# Side-chain replacements in an antibody Fv against a CpXC domain protein

The target was a CpXC domain-containing protein from Eubacteriales, possibly a single domain of it: MCKNCGQIHFYDRFRSTLQYSHEISKIRGLVDCGDMVVESGTIPLEEVRGEIRGYFRHEVRCTICGQRFAVWLDTSDGSGGLSPLN

The starting binder was an antibody Fv: VH: QVQLVQSGGEVKKPGASVKVSCKASGYGATLGGISWVRQAPGQGLEWMGWIDADSGDTNYEQKFQGRVTMTTDTSTGTAYMELRSLTSDDTAVYYCARIPIRDDGSPVRLGMFVWGQGTTVTVSS VL: DIQLTQSPDSLAVSLGERATINCKSSQSLFDSDLGKNLLAWYQQKPGQPPKLLIYWASTRKSGVPDRFSGSGSGTDFTLTISSLQAEDVAVYYCQQDYSDSYTFGGGTKVDIK

Residues are numbered sequentially along each chain. Nothing was measured experimentally; all structures and binding effects were computational predictions.

The site centred on target Cys33, Gly34 and Asp35, where a helix gave way to a loop. Heavy Arg98, Phe113 and Val114 met this stretch, while heavy Val108 and Leu110 lay against Thr63 in another target loop. The light chain reached target Val37 on a strand and Glu46 in a helix.

Each mutant was compared with the working design, the best found up to that point.

## 1. Heavy p.Pro100Gly

The first replacement was heavy p.Pro100Gly, and the predicted call was enhanced binding. In CDR-H3, proline had rested against target Gly34, whereas glycine only grazed target Ile64. These contacts did not explain the gain, though a freer backbone may have let the loop settle better. This mutant became the working design.

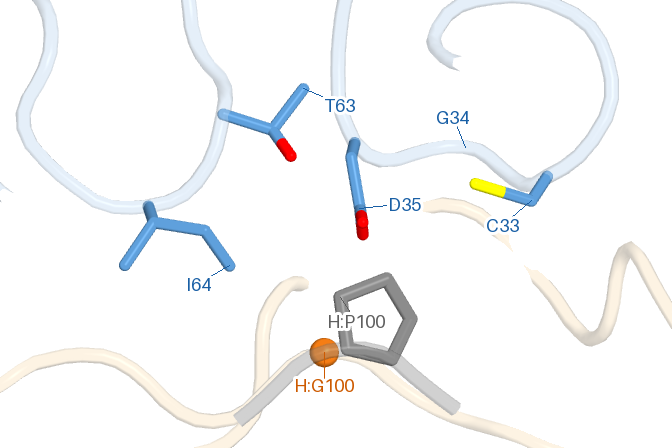
Heavy p.Pro100Gly near target Cys33, Gly34, Asp35, Thr63 and Ile64, with the old side chain gray, the new one orange and target residues blue. In every panel, a dashed line is a polar contact in that particular model; the text goes by what most predictions agree on, which may be fewer bonds.

## 2. Light p.Tyr55Phe

What light p.Tyr55Phe did, in the prediction, was leave binding about as it was. Either ring at this framework position lay against target Val37, suggesting that the hydroxyl mattered little. Heavy Val108 picked up a contact with target Ile64, but the working design stayed unchanged.

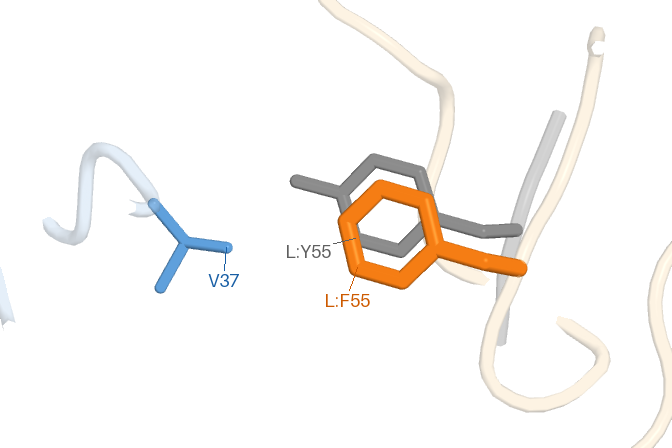
Light p.Tyr55Phe beside target Val37.

## 3. Heavy p.Ile101Val and p.Phe113Tyr

Where heavy p.Ile101Val and p.Phe113Tyr were made together, predicted affinity fell steeply. In CDR-H3, Ile101 had only brushed target Ile64, while Phe113 had covered target Cys33 and Gly34. The mutant could not be placed reliably on the target, and neither replacement could be blamed separately. Both were dropped.

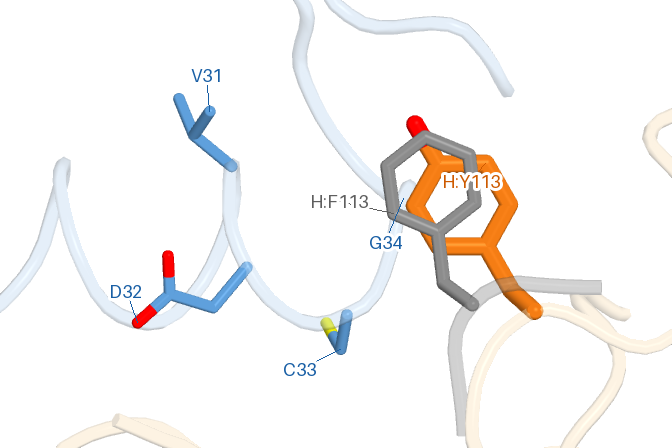
Heavy p.Phe113Tyr with target Val31, Asp32, Cys33 and Gly34.

## 4. Light p.Ser62Met

Light p.Ser62Met, in CDR-L2, strengthened predicted binding. Serine had offered a hydrogen bond to target Glu46. Methionine gave that up and nestled among target Arg28, Val31, Asp32, Leu45 and Glu46, while neighbouring light Lys61 gained a salt bridge to Asp32.

A long, flexible, nonpolar side chain probably suited this surface between helices, where valine and leucine lay alongside the carbon stems of charged residues. Met62 entered the working design.

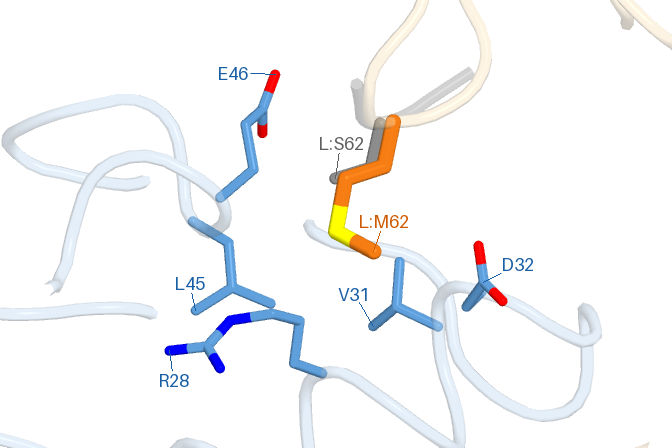
Light p.Ser62Met among target Arg28, Val31, Asp32, Leu45 and Glu46.

## 5. Light p.Lys61Asn

For the light p.Lys61Asn mutant, the modelled interface bound worse. The CDR-L2 lysine had paired with target Asp32, but the shorter, neutral asparagine found no lasting partner. The salt bridge therefore seemed useful, and lysine was retained.

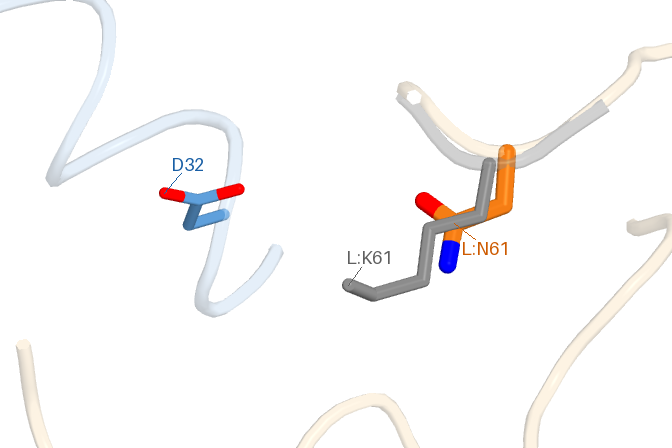
Light p.Lys61Asn near target Asp32.

## 6. Heavy p.Arg102Lys and p.Phe113Tyr

Heavy p.Arg102Lys with p.Phe113Tyr was worth a look, because the pair severely impaired predicted binding. In CDR-H3, Arg102 had leaned on target Ile64, which lysine scarcely reached. Tyr113 kept target Cys33 and Gly34 and added Asp32.

Heavy Tyr27 and Arg98 gained packing on target Lys26 and Cys33, respectively. However, light Tyr55 lost target Val37, light Lys61 its salt bridge, and light Met62 target Arg28. The added hydroxyl may have displaced the light chain, but its effect was not isolated. Neither replacement was kept.

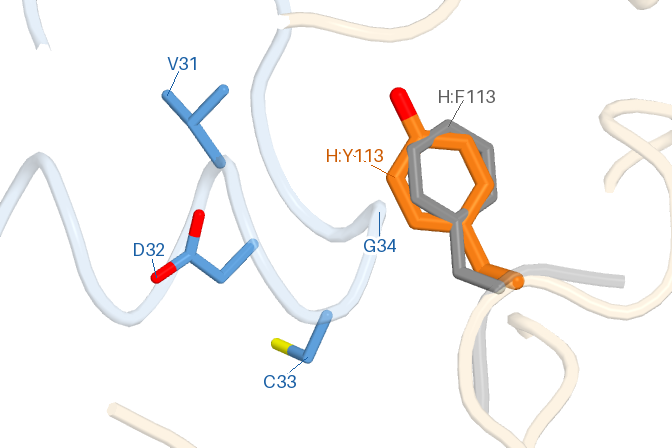
Heavy p.Phe113Tyr alongside target Val31, Asp32, Cys33 and Gly34.

## 7. Heavy p.Phe113Asn

Next came heavy p.Phe113Asn alone, and the predicted call was greatly reduced binding. Asparagine still touched target Cys33 but no longer Gly34. Light Tyr55 lost target Val37, although light Lys61 gained a hydrogen bond to the target Asp32 backbone.

Glycine leaves its backbone exposed, and a flat ring probably covered that surface better than a small amide could. Phe113 stayed.

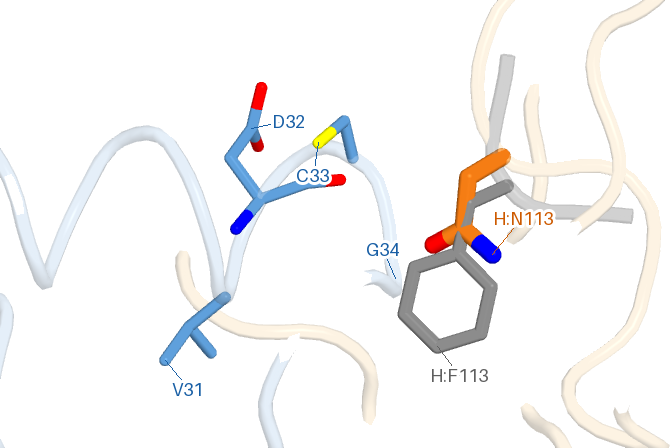
Heavy p.Phe113Asn beside target Val31, Asp32, Cys33 and Gly34.

## 8. Heavy p.Arg98Ile and light p.Tyr55Glu

What heavy p.Arg98Ile and light p.Tyr55Glu did together was sharply reduce predicted binding. Arg98, at the base of CDR-H3, had formed a salt bridge with target Asp35 and a hydrogen bond to the target Cys33 backbone. An isoleucine side chain could supply neither, and glutamate put a charge where a ring had met nonpolar target Val37. Either might explain why no dependable complex emerged. Both were discarded.

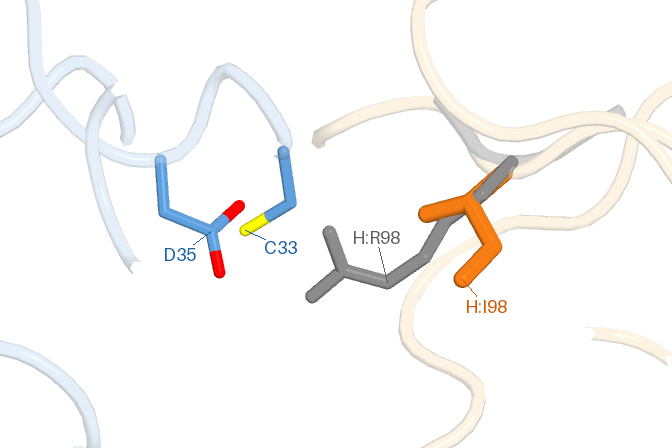
Heavy p.Arg98Ile, laid onto the earlier design's pose, with target Cys33 and Asp35.

## 9. Heavy p.Arg102Phe

Where heavy p.Arg102Phe was made, computed affinity dropped a long way. Both side chains packed against target Ile64, so the contacts did not account for the loss. Arginine's particular shape or polar tip may have supported CDR-H3, and it was retained.

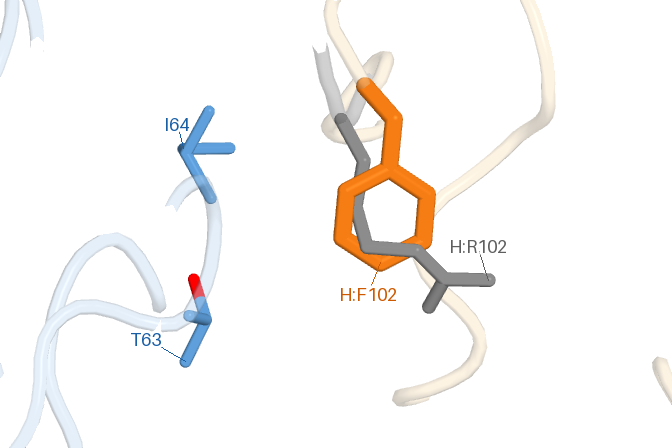
Heavy p.Arg102Phe near target Thr63 and Ile64.

## 10. Light p.Trp56Arg

Light p.Trp56Arg, in CDR-L2, greatly weakened predicted binding. Tryptophan had lain against target Val37, and with arginine the binding position became uncertain. Exchanging a broad ring for a flexible cation probably removed useful nonpolar packing, and nearby target Arg61 may have repelled the charge. Trp56 stayed.

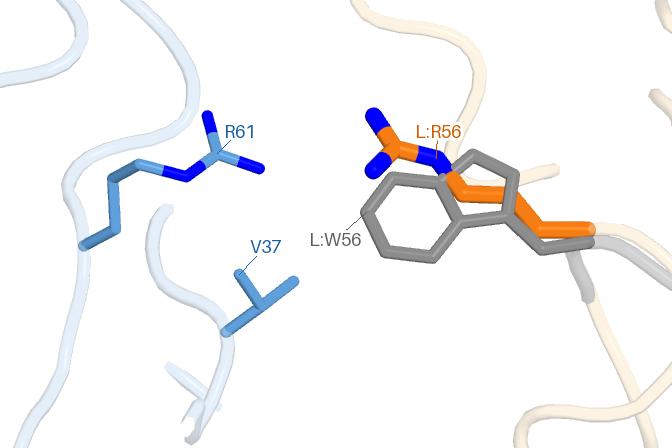
Light p.Trp56Arg, laid onto the earlier design's pose, with target Val37 and Arg61.

## 11. Heavy p.Arg98Leu and light p.Trp56Ile

For the mutant carrying heavy p.Arg98Leu and light p.Trp56Ile, the modelled interface bound far worse. No trustworthy arrangement was found. Leucine could not reproduce arginine's bonds to target Cys33 and Asp35, and isoleucine offered target Val37 less surface than tryptophan had. Their separate costs were unknown, and neither was carried forward.

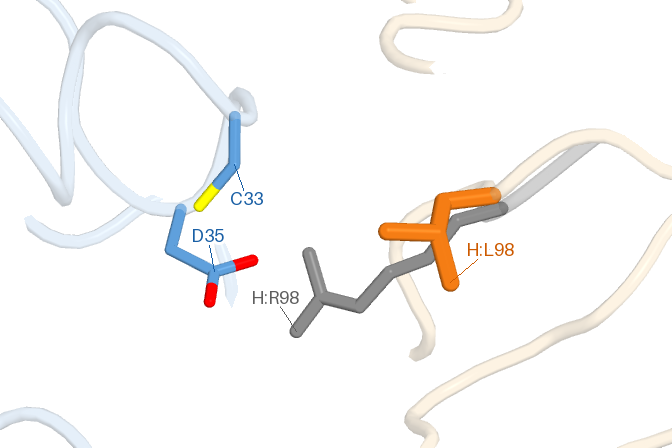
Heavy p.Arg98Leu, laid onto the earlier design's pose, with target Cys33 and Asp35.

## 12. Heavy p.Asp103Thr and p.Phe113Leu

Heavy p.Asp103Thr with p.Phe113Leu deserved a look, because the pair badly impaired predicted binding. In CDR-H3, Asp103 had hardly reached target Ile64. Threonine packed against target Ile64 and Cys65 and formed a backbone-to-backbone hydrogen bond with Ile64.

Leu113 still met target Cys33 and Gly34, but light Tyr55 lost target Val37, as it had with Asn113. Losing the ring may thus have outweighed the new contacts. The pair was dropped.

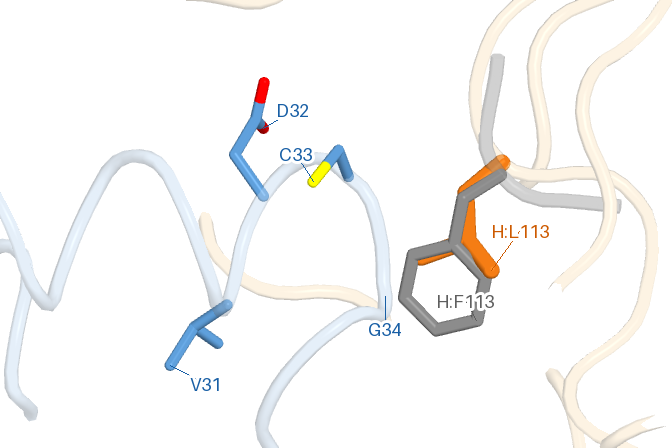
Heavy p.Phe113Leu with target Val31, Asp32, Cys33 and Gly34.

## 13. Heavy p.Asp103Val and light p.Tyr55Phe

Heavy p.Asp103Val was examined with light p.Tyr55Phe, and the predicted call was enhanced binding. Like threonine, valine packed against target Ile64 and Cys65 and made the backbone hydrogen bond to Ile64. Light Phe55 kept the contact with target Val37.

A branched, uncharged residue plausibly suited this nonpolar loop better than aspartate. Since p.Tyr55Phe had earlier been about neutral, valine was the likelier contributor, though it was never tested alone. Both joined the working design.

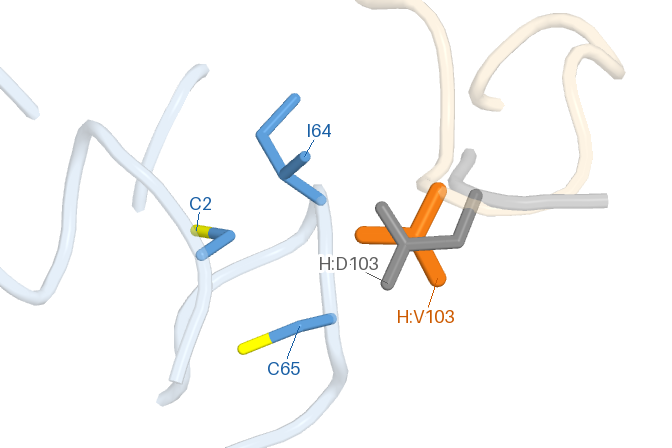
Heavy p.Asp103Val beside target Cys2, Ile64 and Cys65.

## 14. Heavy p.Leu110Met and light p.Tyr102Trp

What heavy p.Leu110Met and light p.Tyr102Trp did together was boost predicted binding. In CDR-H3, leucine had touched target Gly34, Val37 and Thr63, whereas methionine kept only Thr63. Neither ring at light position 102, in CDR-L3, held steady contact with the target. The contacts left the gain unexplained, and both replacements were carried forward.

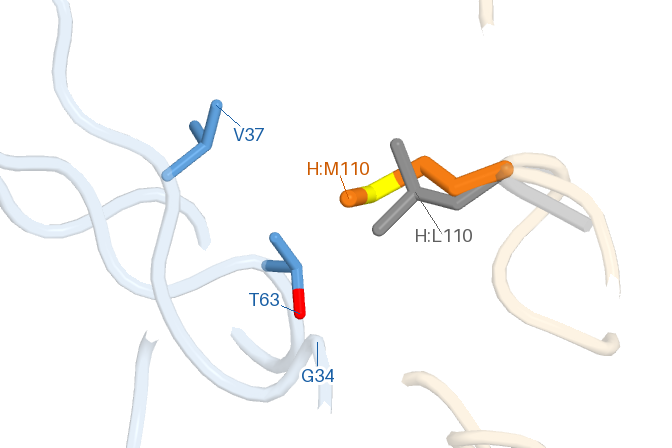
Heavy p.Leu110Met near target Gly34, Val37 and Thr63.

## 15. Heavy p.Phe113Trp and light p.Phe55Trp

Where heavy p.Phe113Trp and light p.Phe55Trp were combined, predicted affinity fell heavily. Heavy Trp113 still met target Cys33 and Gly34, and light Trp55 still met target Val37. Around them, light Trp56 lost Val37, light Lys61 its salt bridge, and light Gly63 its backbone hydrogen bond to target Glu46. One or both larger rings may have pushed the light chain away. Both phenylalanines stayed.

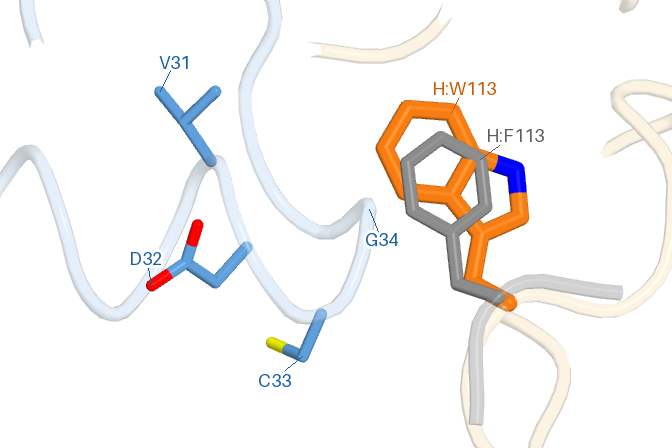
Heavy p.Phe113Trp against target Val31, Asp32, Cys33 and Gly34.

## 16. Light p.Phe55Tyr and p.Met62Ser

Light p.Phe55Tyr and p.Met62Ser, both returns to starting residues, weakened predicted binding. Tyr55 only skimmed target Val37, and Ser62 exchanged methionine's broad packing for the hydrogen bond to target Glu46. Heavy Met110 gained Val37, but light Trp56 lost it and light Lys61 lost its salt bridge. Given the earlier single replacements, removing methionine was the likelier cause. The working design stood.

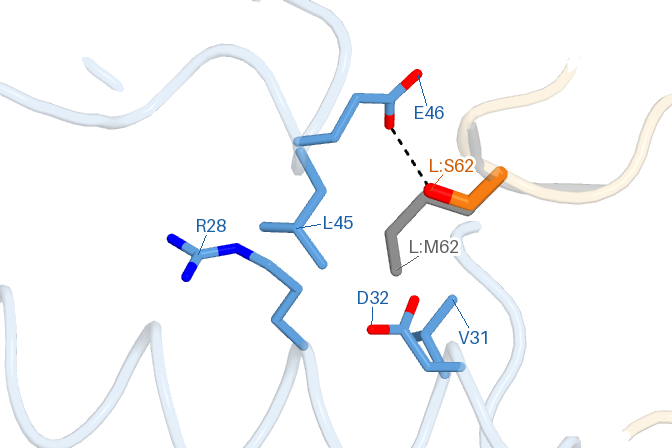
Light p.Met62Ser among target Arg28, Val31, Asp32, Leu45 and Glu46.

## 17. Heavy p.Phe113Ile and light p.Met62His

For the mutant with heavy p.Phe113Ile and light p.Met62His, the computed interface bound much worse. Ile113 kept target Cys33 but not Gly34. His62 retained methionine's partners except target Asp32 and added a hydrogen bond to target Glu46. Light Trp56, Lys61 and Gly63 lost the same interactions as in mutant 15. With Phe113 also replaced, histidine could not be judged separately. Neither was adopted.

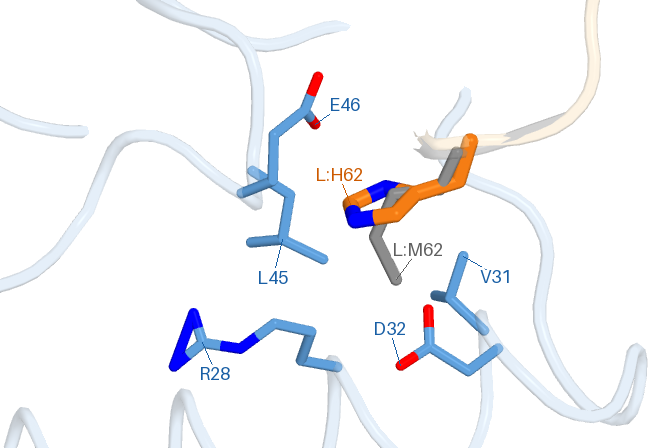
Light p.Met62His with target Arg28, Val31, Asp32, Leu45 and Glu46.

## The resulting design and the target's preferences

The best design overall was mutant 14: VH: QVQLVQSGGEVKKPGASVKVSCKASGYGATLGGISWVRQAPGQGLEWMGWIDADSGDTNYEQKFQGRVTMTTDTSTGTAYMELRSLTSDDTAVYYCARIGIRVDGSPVRMGMFVWGQGTTVTVSS VL: DIQLTQSPDSLAVSLGERATINCKSSQSLFDSDLGKNLLAWYQQKPGQPPKLLIFWASTRKMGVPDRFSGSGSGTDFTLTISSLQAEDVAVYYCQQDYSDSWTFGGGTKVDIK

It carried heavy p.Pro100Gly, p.Asp103Val and p.Leu110Met with light p.Tyr55Phe, p.Ser62Met and p.Tyr102Trp. Its interface was modelled confidently, and its predicted binding was far better than the starting design's.

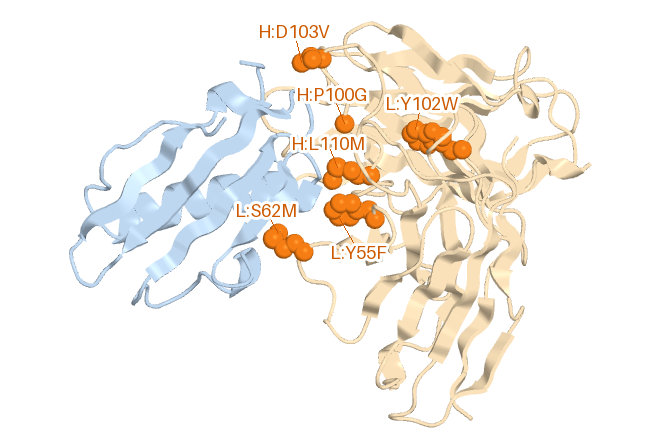
The whole final complex, with the target pale blue, the binder pale orange and side chains differing from the start shown as orange spheres.

On the heavy chain, the predictions favored phenylalanine at 113 over target Cys33 and Gly34, glycine at 100 and arginine at 102. They also favored arginine at 98 facing target Asp35 and a branched nonpolar residue at 103 against target Ile64 and Cys65, though both were judged only in paired replacements.

On the light chain, they favored phenylalanine or tyrosine at 55 and tryptophan at 56 against target Val37, lysine at 61 opposite target Asp32, and methionine at 62 reaching target Val31 and Leu45. Heavy Met110 and light Trp102 were supported only together.

The changes to avoid, by these predictions, were replacing heavy Phe113, removing the positive charges facing target Asp32 and Asp35, and placing charged residues against target Val37.